# Mutating a minibinder against a SUI1 domain-containing protein

The target was a SUI1 domain-containing protein: MFPSNDVKEDQNILHVRICQQPSRRFLTVVEGIPEENCPMISETLKRKLACRGTHIKNKKTVEFSGDHSYNIKEMLQTLMPGYQIIIHGKK

The starting minibinder was: SALLEAIKIRISDMAVPLIGEYEDLMDEGASKGAIQRIKDKMATFLKNNRQYLNSNMISKIEMYIA

Backbone model:
């Protein structure tokens, strides 16, 4: 029994969530980034979004200061071609 | 133009920590003097480097130094 190529394609999804800090700022959280790509995503999008970005080590996650739900999808599609990008929660 | 792109990357990498420093100082409630010093740094940085920065970066710096 051997897995098909479907396993790789099913795992190519990034989840974007907007979290509101209790008293202050929004945070844009991107989950599902392969760990080896997290530094590149963090450093590149810091520049494009003009914000702080933090790689949450071993969580396949990068967090960006601010609410970037409006423009981050296209940037992620460019940096991670073939990935599906899902923006959650916020309208 | 590979050289120009490398310059844009380096300049943008210098801008991010300035923006972050301003944001941190504002969140901490830092003194007016400390806030003014980072505003002056960003203003000088913008004057010297505007041509290498993307529009998001320019707009944020302009908003912070206003």
């Amino acid at each position: 029994m051997f897995p098909s190529n479907d396993v790789k394609e099913d795992q190519n999804i990034l989840h974007v969530r907007i979290c509101q800090q209790p008293s202050r700022r929004f945070l844009t959280v991107v989950e599902g980034i392969p760990e080896e790509n997290c530094p590149m995503i963090s450093e590149t999008l810091k520049r494009k979004l003009a914000c702080r970005g933090t790689h949450i080590k071993n969580k396949k996650t990068v967090e960006f200061s601010g609410d970037h739900s409006y423009n981050i999808k296209e940037m992620l599609q460019t940096l991670m071609p073939g990935y599906q990008i899902i923006i959650h929660g916020k309208k | 133009s590979a050289l120009l792109e490398a310059i844009k990357i380096r300049i943008s990498d210098m801008a991010v920590p300035l923006i972050g420093e301003y944001e941190d100082l504002m969140d901490e409630g830092a003194s007016k003097g400390a806030i003014q010093r980072i505003k002056d740094k960003m203003a000088t940085f913008l004057k010297n480097n505007r041509q290498y920065l993307n529009s998001n970066m320019i707009s944020k710096i302009e908003m912070y130094i206003a």

Every structure and effect described here was predicted by computer, not measured.

## E23K

E23K reversed the charge of Glu23, on the binder's first helix, which formed salt bridges with target Arg25 and Arg52. The variant was predicted to leave the binder far less able to bind, so the starting design remained the current lead. No reliable complex emerged, but a lysine facing two arginines would plausibly turn attraction into repulsion.

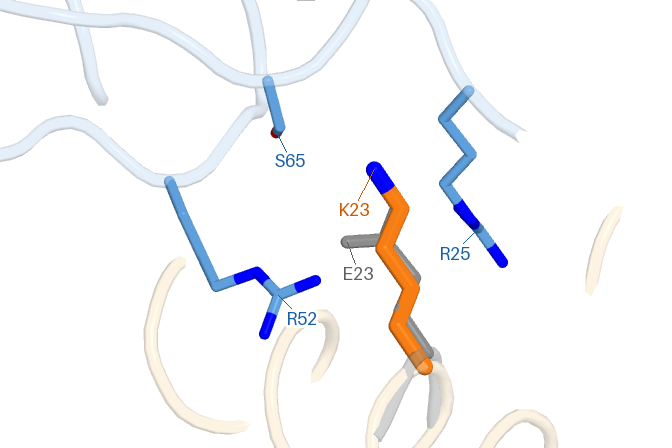
E23K overlaid on the earlier pose, with the old side chain in gray, the new one in orange and target Arg25, Arg52 and Ser65 in blue. These views use one predicted model apiece and draw its polar contacts as dashes; some don't hold up in repeat predictions, and the text doesn't count them.

## I19A/D24E

These mutations shortened Ile19, which grazed target Ala50, and lengthened Asp24, which paired with target Arg52. With both in the first helix, predicted affinity fell sharply. The binder could not be placed with confidence. Keeping the negative charge was evidently not enough, though either mutation could have caused the loss.

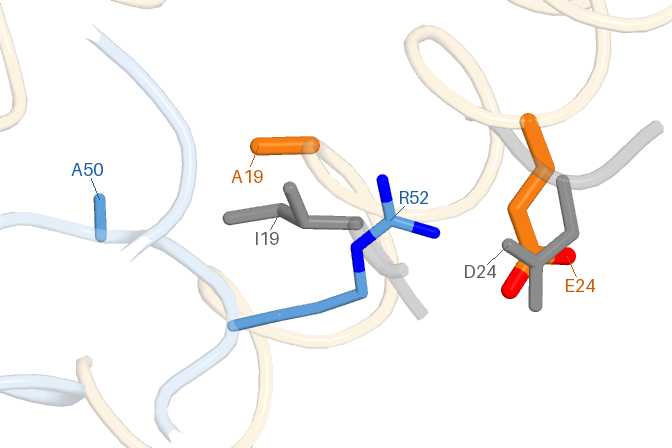
I19A/D24E with target Ala50 and Arg52.

## E23F/D27R

This pair replaced two acids on the first helix: Glu23, bridged to target Arg25 and Arg52, and Asp27, bridged to Arg25. If both were made, the prediction went, the binder would bind far worse. There was no trustworthy pose, but removing two negative charges and adding a positive one probably suited this basic patch poorly.

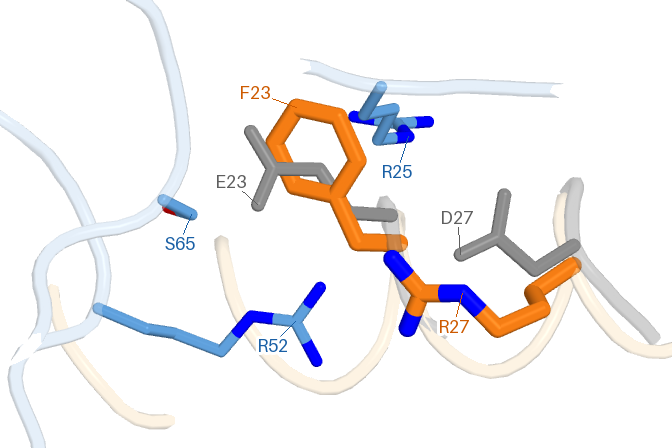
E23F/D27R overlaid on the earlier pose, with target Arg25, Arg52 and Ser65.

## I9F

I9F put an aromatic ring early in the first helix, where Ile9 lightly touched target Arg47. This variant was one to drop, as it was predicted to bind worse. Its placement was uncertain, and the faint original contact explained little. The ring may have been too bulky for the site.

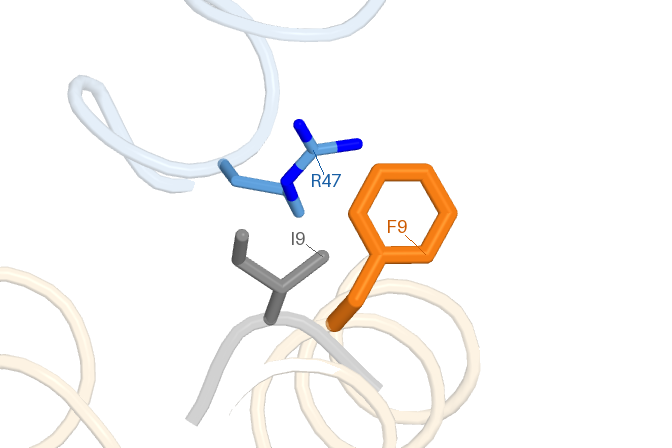
I9F beside target Arg47.

## I19V/E23Q

I19V trimmed the binder residue grazing target Ala50, while E23Q neutralized the one bridging target Arg25 and Arg52. Of note, even this conservative pair weakened predicted affinity.

Val19 still grazed Ala50, but Gln23 had neither salt bridge and only brushed target Ser65. Binder Met57 also lost its packing against target Arg47. The missing charge seemed the likeliest cause, although neither mutation was tried alone.

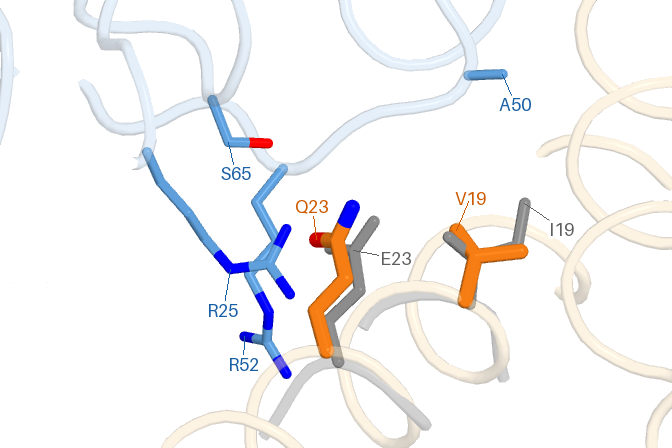
I19V/E23Q with target Arg25, Ala50, Arg52 and Ser65.

## G20V/E23F

Hydrophobic side chains replaced binder Gly20, which just reached target Arg52, and Glu23, the partner of target Arg25 and Arg52. The pair amounted to a major downgrade to predicted binding. No dependable pose was found. Crowding at position 20 and lost salt bridges at position 23 were both plausible explanations.

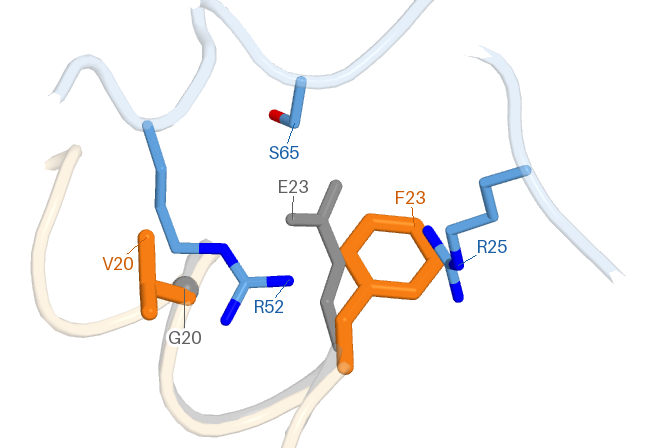
G20V/E23F overlaid on the earlier pose, with target Arg25, Arg52 and Ser65.

## E21N

E21N put a shorter, neutral amide in place of Glu21, a first-helix residue with no consistent target contact. The variant was predicted to leave the binder better able to bind, and it became the current lead.

Asn21 formed a hydrogen bond with target Arg52, which probably explained the gain. An amide oxygen can accept a hydrogen bond from arginine, and a well-placed neutral group may be worth more than an acid that never engages.

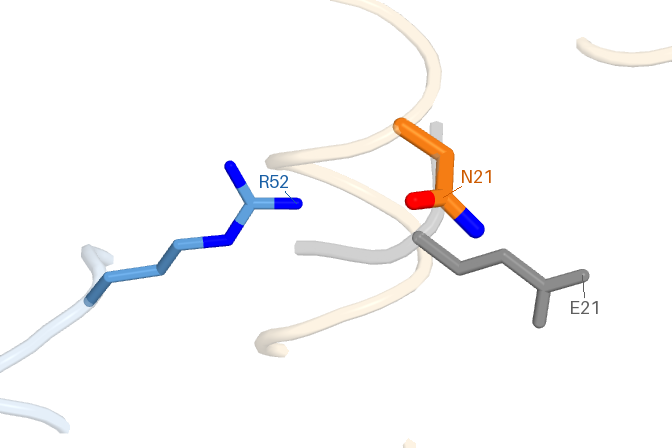
E21N beside target Arg52.

## G20E

G20E added an acid next to the new Asn21, where binder Gly20 had only skimmed target Arg52. When it went into the current lead, predicted affinity dropped steeply.

Glu20 made a salt bridge with target Lys46 and lay against Arg52, but the hydrogen bond from Asn21 to Arg52 disappeared. A side chain here seemed to disturb the close fit that glycine allowed, at a cost the new contacts could not repay.

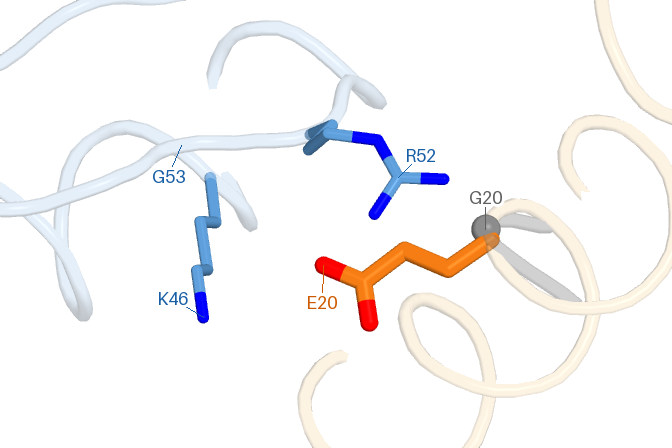
G20E with target Lys46, Arg52 and Gly53, the old binder overlaid on the new pose.

## S12Y/D24N

S12Y enlarged a first-helix serine resting against target Arg47, and D24N neutralized Asp24, which in the current lead bridged both target Arg25 and Arg52. If these were made, the binder was expected to bind much worse. The pose was too uncertain to interpret, leaving lost charge, added bulk or both as possible causes.

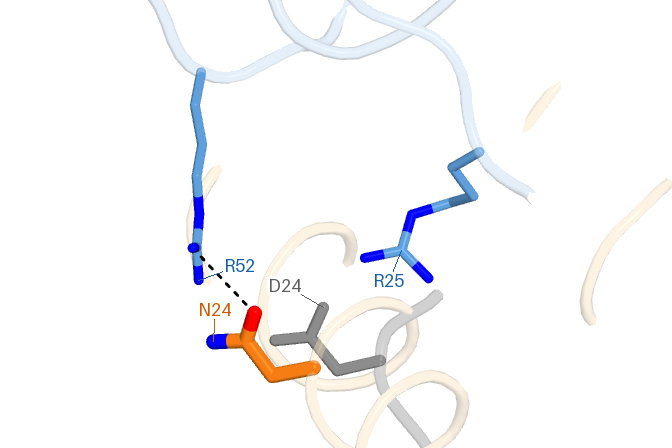
The D24N mutation with target Arg25 and Arg52.

## I19A/N56R

I19A cut back the binder's light contact with target Ala50, and N56R replaced a third-helix asparagine that hydrogen-bonded to the backbone of target Lys48. The verdict was to drop it, since computed binding was worse.

Ala19 made no lasting contact, and Arg56 lay against target Leu49 and Ala50 in place of the backbone bond. Binder Asn21 also lost its bond to target Arg52, and binder Met57 its packing on target Arg47. That suggested a wider shift in fit, which could not be assigned to either mutation.

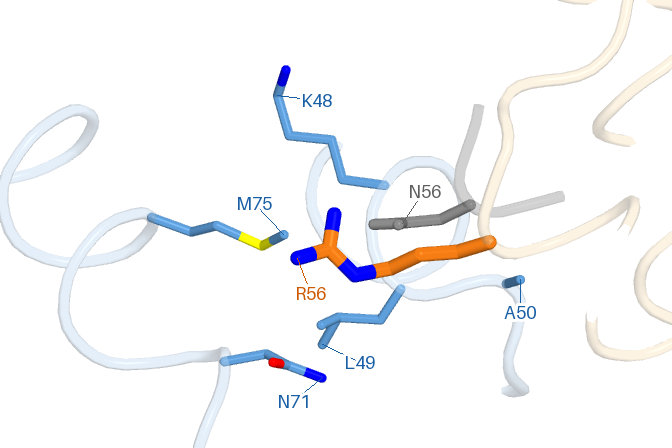
The N56R mutation with target Lys48, Leu49, Ala50, Asn71 and Met75.

## V16I

V16I added one carbon to Val16, which sat in the middle of the first helix against target Lys46 and Arg52. The thing to note was improved predicted affinity, and the mutation joined E21N in the current lead.

Ile16 kept both contacts and also reached target Arg47. Lysine and arginine have long hydrocarbon stems beneath their charged tips, and the larger side chain probably filled the space among them more fully.

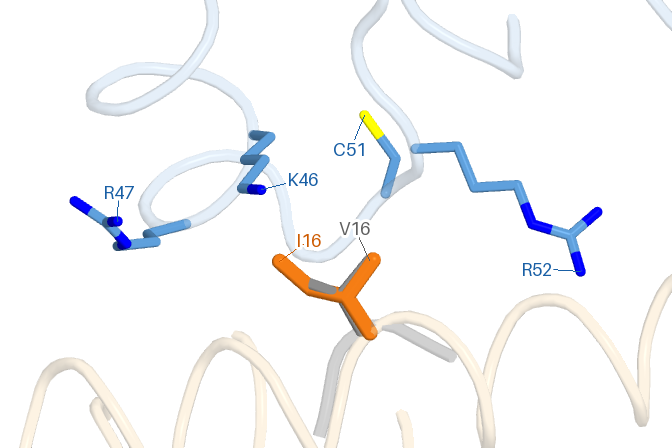
V16I with target Lys46, Arg47, Cys51 and Arg52.

## N56T

N56T placed a small, branched polar residue where binder Asn56 bonded to the backbone of target Lys48. It was best thought of as roughly neutral for predicted binding, and the current lead kept Asn56. Thr56 only brushed target Lys48, Leu49 and Ala50, suggesting that the backbone bond contributed little or that these light contacts made up for it.

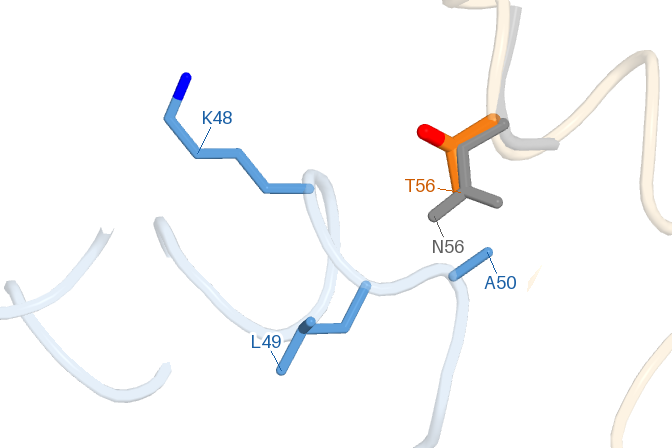
N56T with target Lys48, Leu49 and Ala50.

## D27H/S55D

D27H replaced a first-helix acid that packed and formed a salt bridge with target Arg25, while S55D changed a third-helix serine with no stable target contact. The variant was predicted to leave the binder better able to bind, and both mutations were carried forward.

His27 gave up the salt bridge but stayed against Arg25 and gained a hydrogen bond to the backbone of target Ser23. Asp55 still had no steady partner. The contacts pointed toward His27, but Asp55 might have helped by preserving net charge or stabilizing the start of its helix, and the two were never separated.

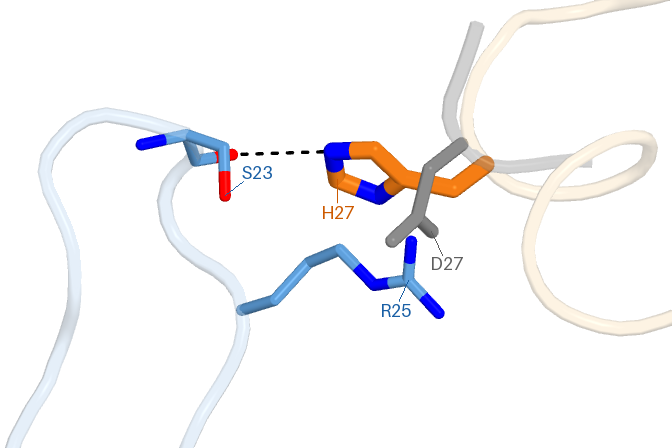
The D27H mutation with target Ser23 and Arg25.

## D24R/K60Y

D24R reversed the binder charge paired with target Arg25 and Arg52, and K60Y replaced a third-helix lysine bonded to the backbone of target Ala50. When both went in, computed affinity plunged. No convincing complex was obtained. Repulsion between Arg24 and the target arginines was a reasonable suspect, though Tyr60 may have contributed.

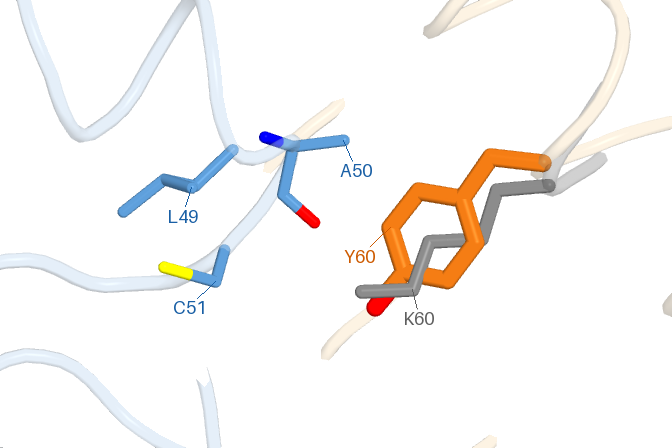
The K60Y mutation overlaid on the earlier pose, with target Leu49, Ala50 and Cys51.

## S12W/G20Y

Large aromatics replaced binder Ser12, which rested on target Arg47, and Gly20, which skimmed target Arg52. With those mutations made, the binder was expected to bind far worse.

Trp12 still lay against Arg47, while Tyr20 packed with target Cys51 and Arg52 and hydrogen-bonded to the Cys51 backbone. However, binder Ile16 and Asn21 both lost their hold on Arg52. The resemblance to G20E suggested that bulk at position 20 displaced useful contacts, although Trp12 could have shared the blame.

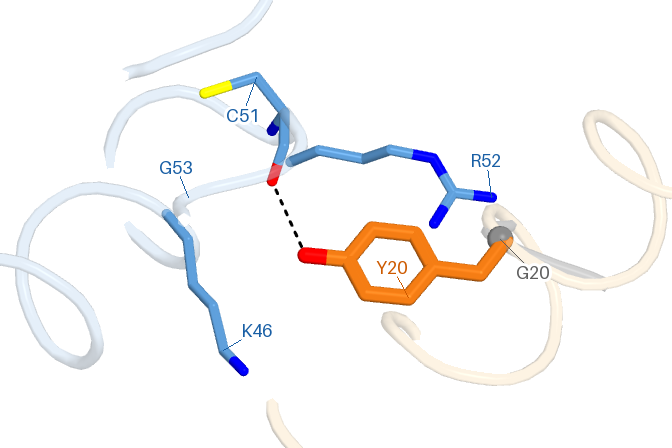
The G20Y mutation with target Lys46, Cys51, Arg52 and Gly53, the old binder overlaid on the new pose.

## D13Y

D13Y replaced a first-helix aspartate that formed a salt bridge with target Arg47 but also sat near the like charge of target Glu43. This one was a drop, with worse predicted binding.

Tyr13 hydrogen-bonded to Glu43 and Arg47 and packed against target Lys46 and Arg47. The salt bridge was apparently worth more than those additions and the relief of any repulsion.

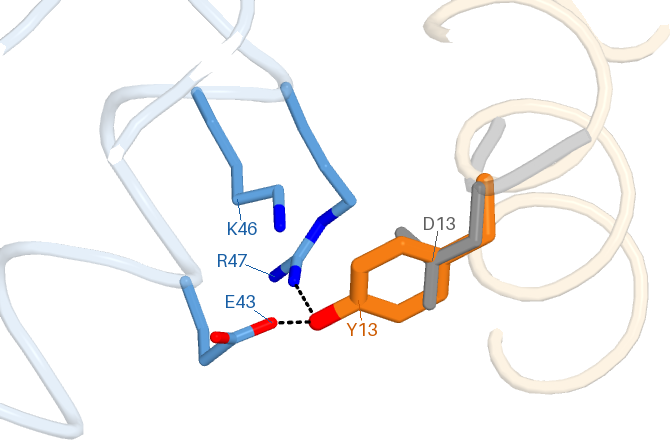
D13Y with target Glu43, Lys46 and Arg47.

## S12V

S12V put a branched hydrophobic side chain where binder Ser12 lay against target Arg47. The note on this mutation was that it weakened predicted affinity. Val12 packed against the same arginine, so the contacts did not explain the loss.

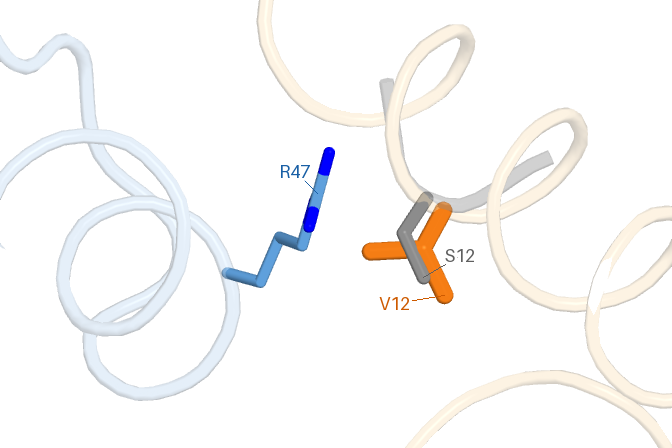
S12V beside target Arg47.

## E23F

E23F came alone this time, in a current lead whose Glu23 only grazed target Arg25. It counted as a severe downgrade to modelled binding, and no reliable pose remained. So faint a contact could hardly account for that. Glu23 may have supplied longer-range attraction to the basic patch, or the ring may have fitted poorly there.

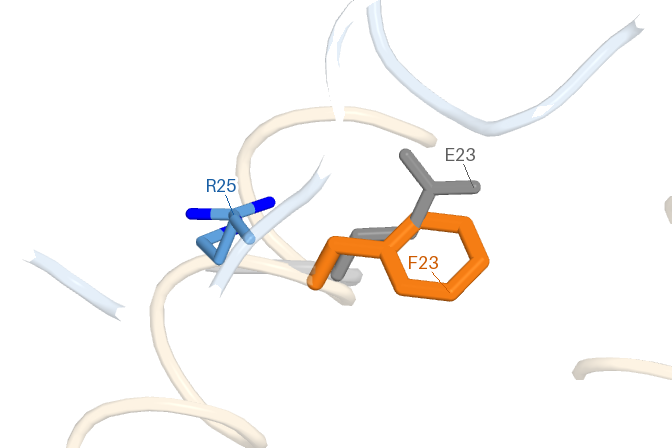
E23F overlaid on the earlier pose, with target Arg25.

## D13A

D13A removed the binder carboxylate that paired with target Arg47 and lay close to target Glu43. The variant was predicted to leave the binder less able to bind, and it was not kept. Ala13 had no consistent target contact. With both a small and a large neutral replacement faring worse, the charge of Asp13 was probably what mattered.

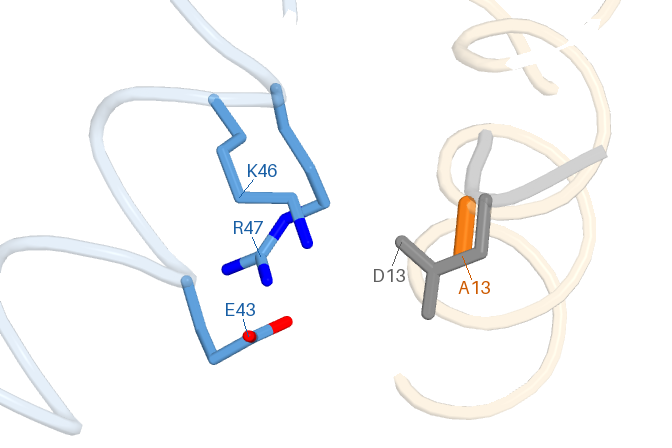
D13A with target Glu43, Lys46 and Arg47.

## V16I/E21N/D27H/S55D

The best design carried these four mutations. It was predicted to bind far better than the starting design, with a confidently modelled interface.

Its sequence was: SALLEAIKIRISDMAIPLIGNYEDLMHEGASKGAIQRIKDKMATFLKNNRQYLNDNMISKIEMYIA

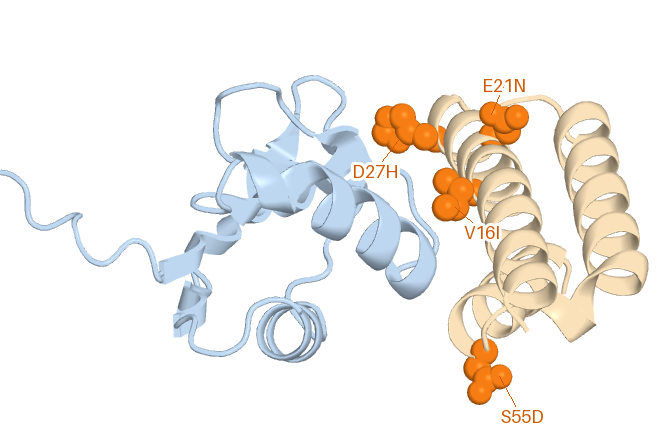
The whole complex, with the target in pale blue, the binder in pale orange and the V16I/E21N/D27H/S55D side chains as orange spheres.

## What this target wanted from a binder

The predictions favored an acidic first helix laid along the target's Arg25, Lys46, Arg47 and Arg52. Binder Asp13 paired with Arg47, and Asp24 with Arg25 and Arg52, although Asp24 was only ever mutated alongside another residue. Between them, the hydrophobic Ile16 packed against three basic side chains, and the neutral Asn21 hydrogen-bonded to Arg52. Binder Ile9 and the small Ser12 rested on Arg47, while His27, which arrived together with Asp55, engaged target Ser23 and Arg25.

Further along the binder, polar Asn54, Asn56 and Lys60 bonded to the target backbone at Arg47, Lys48 and Ala50, respectively, and Met57 packed against Arg47 and Ala50. This region was less explored, but position 56 tolerated threonine.

The predictions argued against removing the binder's acids at 13, 23 and 24, enlarging Ile9 or Ser12, or giving Gly20 a side chain. Shortening Ile19 also fared poorly, though always in paired mutations. They favored modest changes that added a contact while preserving the fit around target Arg47 and Arg52.